Mutating a minibinder against a DUF1499 protein

The target was a DUF1499 domain-containing protein from Halodesulfovibrio.

Target sequence: MTSKDSNYTATTLDKTMEVDTSDSVLSPCPVSPNCVCSKLPQEDSHYVEPLVPKASTLAVFPKLVEYVQQLPKAELEEKASHYVRVSIRSMFLGFTDDLELFFAGDKIHVRSASRTGWYDFGVNRRRVESIRRYMENELDR

Starting binder sequence: MPPLSEREVIRIVLRVAAANGVDSEQLRAIARIWLYNFNGEPERYEAALASLSDDDRRQYERLMRELA

Predicted starting complex, target first:
Amino acid sequence: MTSKDSNYTATTLDKTMEVDTSDSVLSPCPVSPNCVCSKLPQEDSHYVEPLVPKASTLAVFPKLVEYVQQLPKAELEEKASHYVRVSIRSMFLGFTDDLELFFAGDKIHVRSASRTGWYDFGVNRRRVESIRRYMENELDR
Amino acid sequence: MPPLSEREVIRIVLRVAAANGVDSEQLRAIARIWLYNFNGEPERYEAALASLSDDDRRQYERLMRELA
Repeated sequence: MTSKDSNYTATTLDKTMEVDTSDSVLSPCPVSPNCVCSKLPQEDSHYVEPLVPKASTLAVFPKLVEYVQQLPKAELEEKASHYVRVSIRSMFLGFTDDLELFFAGDKIHVRSASRTGWYDFGVNRRRVESIRRYMENELDR
Repeated sequence: MPPLSEREVIRIVLRVAAANGVDSEQLRAIARIWLYNFNGEPERYEAALASLSDDDRRQYERLMRELA
């Protein structure tokens, strides 16, 4: 992750922290249905709600970063102060999914998408909802 | 990611089918459907899936859920 010449600004966060090398932190979804992302309009079929804890989002985000790294078959691909990407693999199916979290101050944006194929049988959406439930049940205290 | 060859798909499907009890005649159909999905060919996928009986389609869907 490499900072551009400007820091991404959230007035309550450390403005000197380096932001991802990408000006767009989460890419939009392709046309295929095997992608969900919270940085899309709500009417988009790929839309999923961002993760919004009742507790401090700043306090919850690092705990979520640790949690997603512990998911079965998860491998850390990239980690920065406000961003994490893990890949999640199936040995027998040959699919690899990317799960991304981005801290945006009052919410945590999420993207879960398969690298290959067309249909994911709802796996990416279910993964995000499972993470949401974990956050609500275990981290919102 | 490059497309998997038919031989590679068959090998993967055979390994999974042995774990799930799918007979050999169903394996080629399932492998073809899986390959069309994996390679992003939705029209071929839908046509192949529609040619299955309701029971075979349900078994395919169960297998895909177990692999996910």

Every structure and binding outcome here was predicted by modeling, not measured.

The first variant changed the binder's E to P at position 66, in helix 4. The starting design had no reliable placement on the target, so E66 had no known partner. When introduced into this binder, the mutation had essentially no effect on predicted binding. The placement stayed uncertain, and the starting design remained the incumbent.

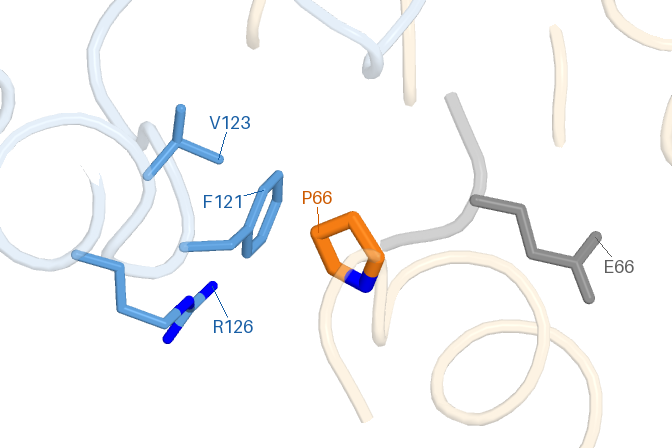
E to P at position 66, with the old side chain gray, the new one orange and target residues F121, V123 and R126 blue. In every panel, a dashed line is a polar contact in that particular model; the text counts only contacts that most of the models share.

Next came V to F at position 16, in helix 1, where the valine had no assignable contacts. In the computational screen, this was predicted to leave binding about the same. F16 rested against target F92, but that aromatic contact apparently added too little, and it was not kept.

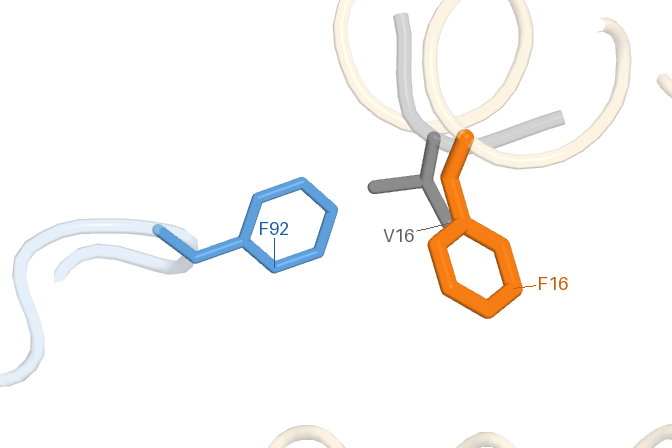
V to F at position 16 beside target F92, with the old binder laid onto the new pose.

Another variant paired R to W at position 15, in helix 1, with N to V at position 37, in helix 2. Neither original residue had a known partner. Together the mutations disfavored modeled binding. The binder still lacked a dependable pose, leaving the loss unexplained.

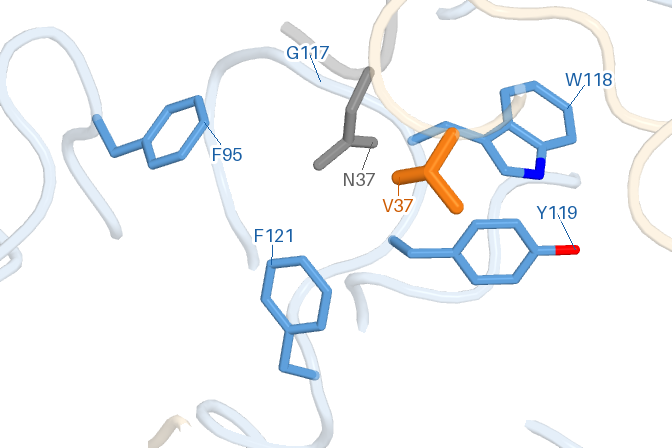
N to V at position 37, with target F95, W118, Y119 and F121.

M to L at position 1 replaced the methionine in the opening loop, whose contacts were likewise unknown. No real effect on affinity was expected. L1 found no lasting partner on the target and was dropped.

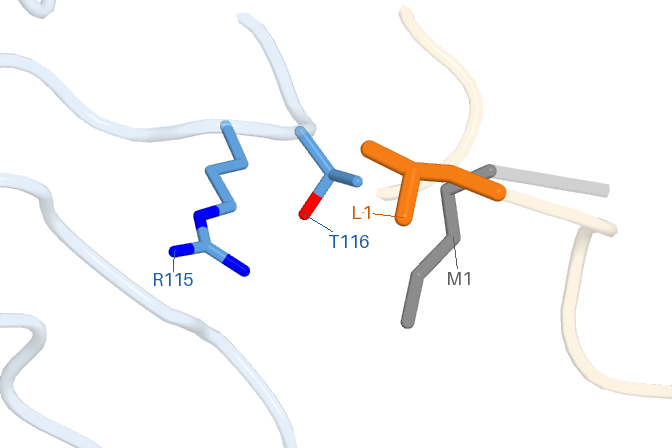
M to L at position 1, with target R115 and T116.

M to H at position 1 swapped the same methionine for a polar ring. In this binder, it made little difference to predicted binding. The pose remained unresolved, and the incumbent stood.

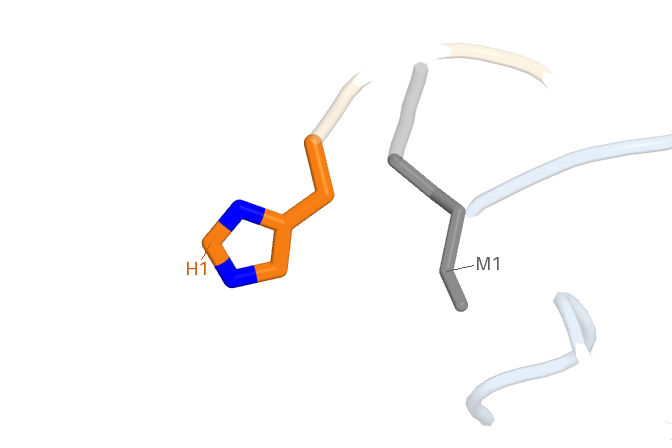
M to H at position 1, with the old binder laid onto the new pose.

I to V at position 12, in helix 1, came with P to G at position 42, in helix 3. Neither old residue had defined contacts. The screen predicted stronger binding, and the pair became the incumbent. The binder now had a defined pose, with G42 grazing target W118 and V12 making no consistent contact. Smaller residues may have let the helices settle, though neither mutation could be credited alone.

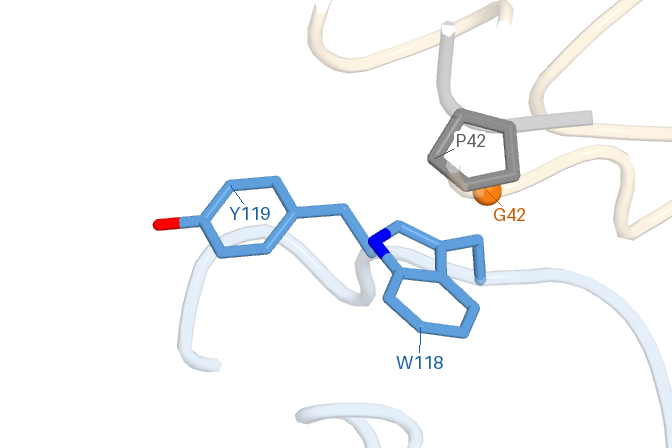
P to G at position 42, with target W118 and Y119.

In helix 4, Y to H at position 60 was combined with L to D at position 67. Y60 had rested on target F121, and L67 on target F92 and L93. These mutations within the binding region disfavored predicted binding, and the pose became uncertain. A charged aspartate probably suited those greasy partners poorly, but the histidine may also have contributed.

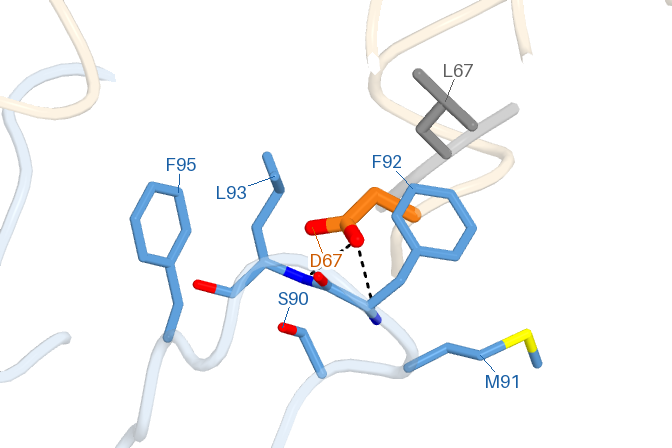
L to D at position 67, with target F92, L93 and F95.

In helix 3, G to Y at position 42 accompanied E to R at position 46. G42 had brushed target W118, while E46 had hydrogen-bonded to it. The expected effect on affinity was severely detrimental, and no reliable pose remained. Arginine could not accept a hydrogen bond as glutamate could, and tyrosine may have crowded the tryptophan; either might explain the loss.

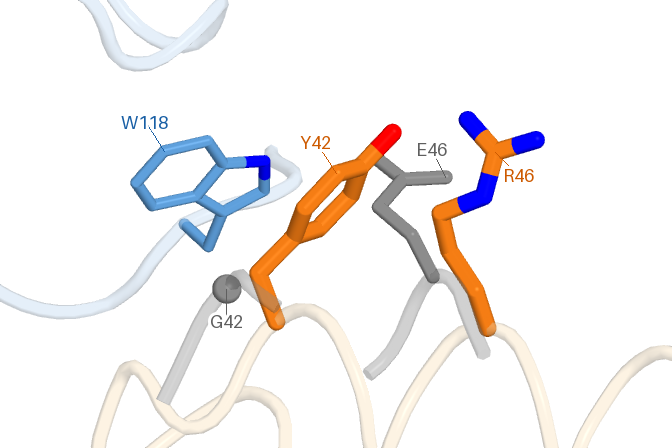
G to Y at position 42 and E to R at position 46, with target W118.

M to L at position 1 returned alongside N to Q at position 37. M1 had made a backbone hydrogen bond to target R89. N37 had bonded backbone to backbone with target W118, hydrogen-bonded to the backbones of W118 and Y119, and leaned on Y119. Introduced together, the mutations greatly impaired predicted binding, and the pose was lost. Glutamine's extra carbon plausibly misplaced the amide. However, the leucine had been neutral only in the starting design, so it could not be cleared.

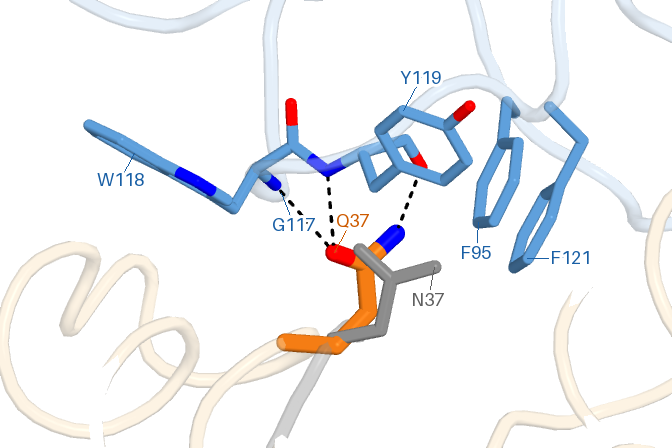
N to Q at position 37, with target G117, W118 and Y119.

R to E at position 58 reversed a helix 4 charge that had no regular target partner. The screen predicted roughly unchanged binding. E58 also stayed clear of the target, probably explaining the indifference, and was not adopted.

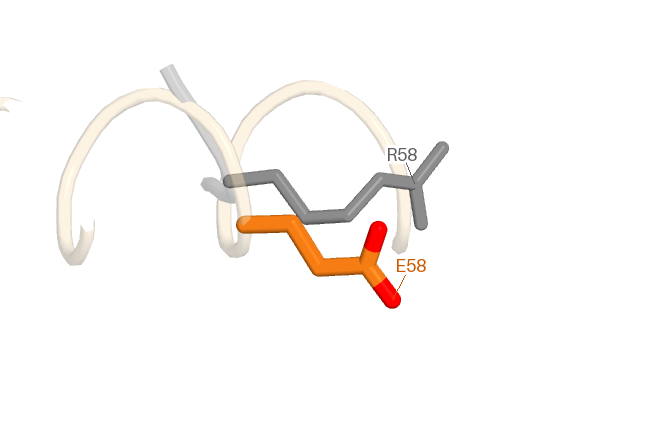
R to E at position 58, with no target residue close enough to draw.

R to E at position 65, also in helix 4, replaced an arginine lying near the similarly charged target R126. Its influence on modeled binding was about neutral. Removing repulsion might have helped, but E65 formed no steady salt bridge or other contact. The incumbent kept R65.

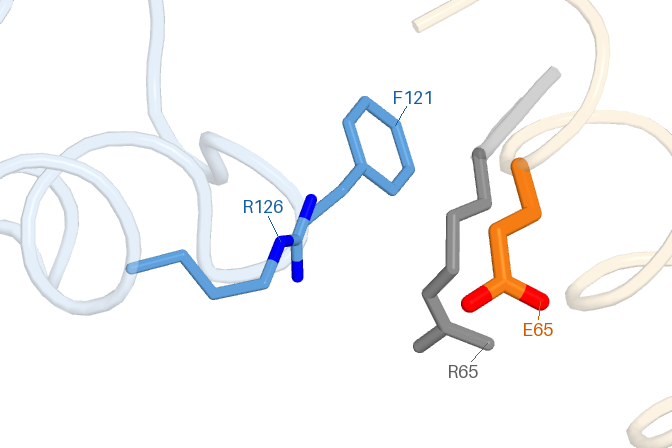
R to E at position 65, with target F121 and R126.

E to P at position 66 was then tried in the current incumbent, where E66 had no persistent target contact. The expected effect on affinity was beneficial, and the proline was carried forward. P66 only skimmed target F92, so it may have worked by reshaping the end of helix 4. Its earlier neutral result suggested that the benefit needed an already settled pose.

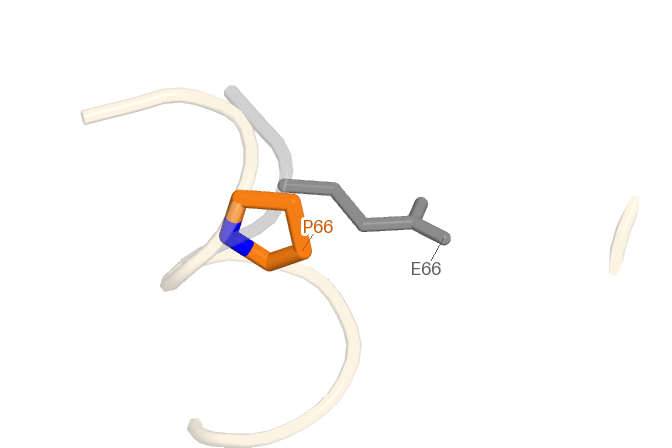
E to P at position 66, with no target residue close enough to draw.

L to K at position 4 and A to V at position 68 altered both terminal loops. L4 had grazed target F92, and A68 had sat against target F121. Introduced together, they improved predicted binding and joined the incumbent. K4 lay along target F92, L93 and G94, while V68 reached target F95, F121 and V123. Lysine's long hydrocarbon stem and valine's branches could each have added useful packing.

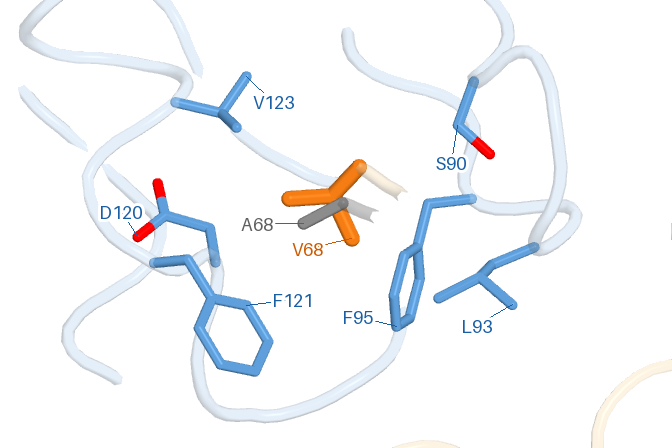
A to V at position 68, with target F95, F121 and V123.

E to R at position 61, in helix 4, was paired with V to N at position 68. E61 had lightly touched target Y119 and F121, and V68 had nestled among target F95, F121 and V123. The screen predicted weaker binding. Both new residues contacted only F121, R61 faintly. A polar amide likely fitted that hydrophobic patch less well, although the arginine's share was unknown.

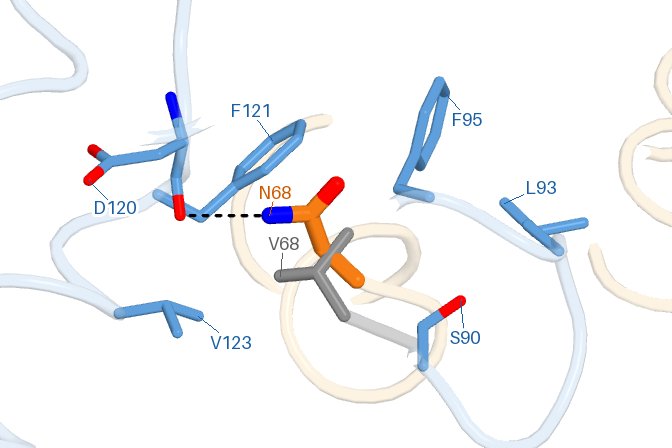
V to N at position 68, with target F95, F121 and V123.

Y to F at position 60 removed the hydroxyl from a helix 4 ring that lay against target F121. This mutation within the binding region strongly favored predicted binding and gave a new incumbent. F60 kept the F121 contact, and binder V13 now met target L93. Shedding the hydroxyl may have eased burial of the ring and let the helices sit more snugly.

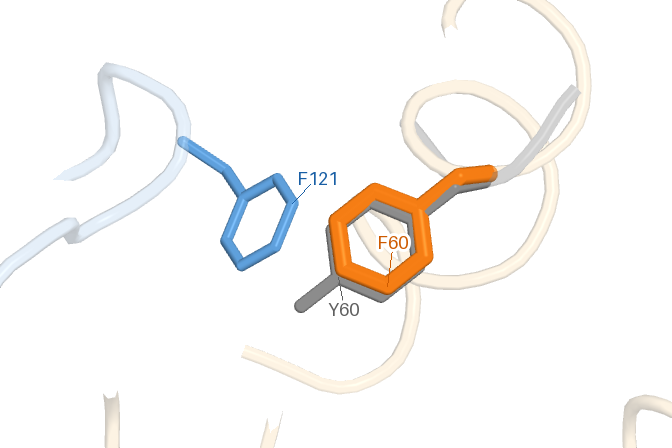
Y to F at position 60, with target F121.

R to Y at position 65 replaced an arginine that by now pressed against target F121 and R126, despite sharing the latter's charge. The expected effect on affinity was sharply detrimental. Y65 touched and hydrogen-bonded to R126 but missed F121, while binder V68 regained a lapsed contact with target F95. Since glutamate had been tolerated earlier, the rigid ring may have been the problem more than the missing arginine.

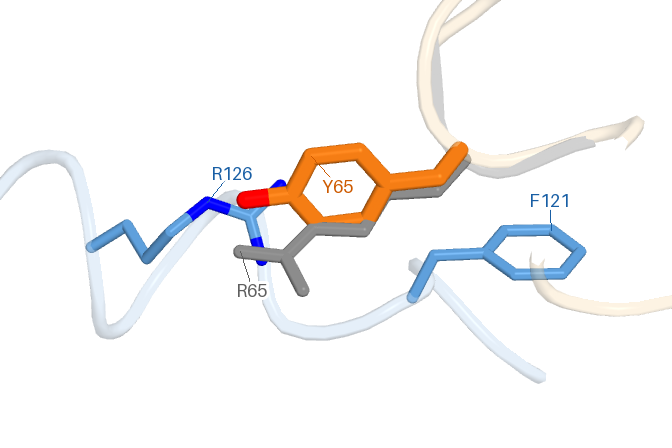
R to Y at position 65, with target F121 and R126.

P to L at position 3 changed a loop residue that just reached target G94. In this binder, it impaired predicted binding. L3 held no stable contact, although binder V68 again picked up target F95. Proline's stiffness may have helped organize the loop.

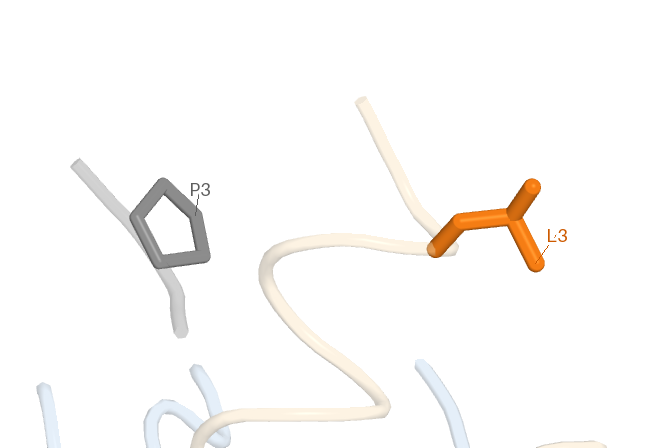
P to L at position 3, with the old binder laid onto the new pose.

The best design overall was the variant that introduced F60, which also carried K4, V12, G42, P66 and V68. It had a confidently modeled interface and was predicted to bind far better than the start.

Final binder sequence: MPPKSEREVIRVVLRVAAANGVDSEQLRAIARIWLYNFNGEGERYEAALASLSDDDRRQFERLMRPLV

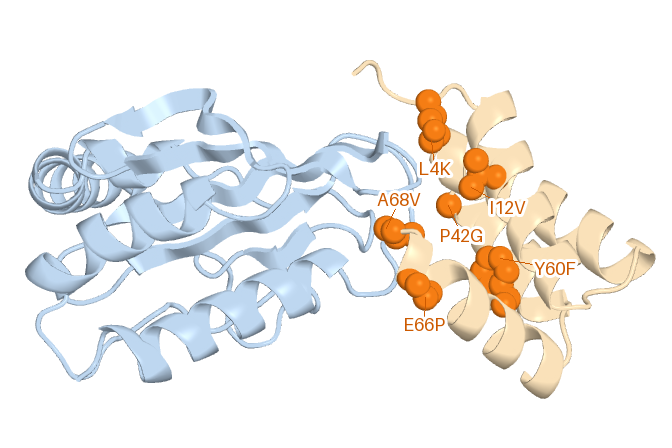
The final complex, with the target pale blue, the binder pale orange and side chains that differ from the start as orange spheres.

The predictions favored hydrophobic cover for target F92, L93, F95, F121 and V123. Binder V9, V12, V13, L67 and K4 gathered around target L93, with L67 also meeting F92. The binder's aromatic W34 spanned target L93, F95 and F121, and its F38 rested on F95. Binder F60, M64, R65 and V68 surrounded target F121, with phenylalanine preferred over tyrosine at position 60 and a small hydrophobic residue apparently suiting position 68.

At target W118 and Y119, the predictions favored precise polar contacts: the short amide of binder N37 and the carboxylate of E46, supported by aromatic Y45, with glycine at position 42. They disfavored tyrosine at binder position 65 and leucine at position 3. On the evidence of paired mutations only, they also argued against disturbing N37, G42 or E46, or putting histidine at 60, aspartate at 67 or asparagine at 68.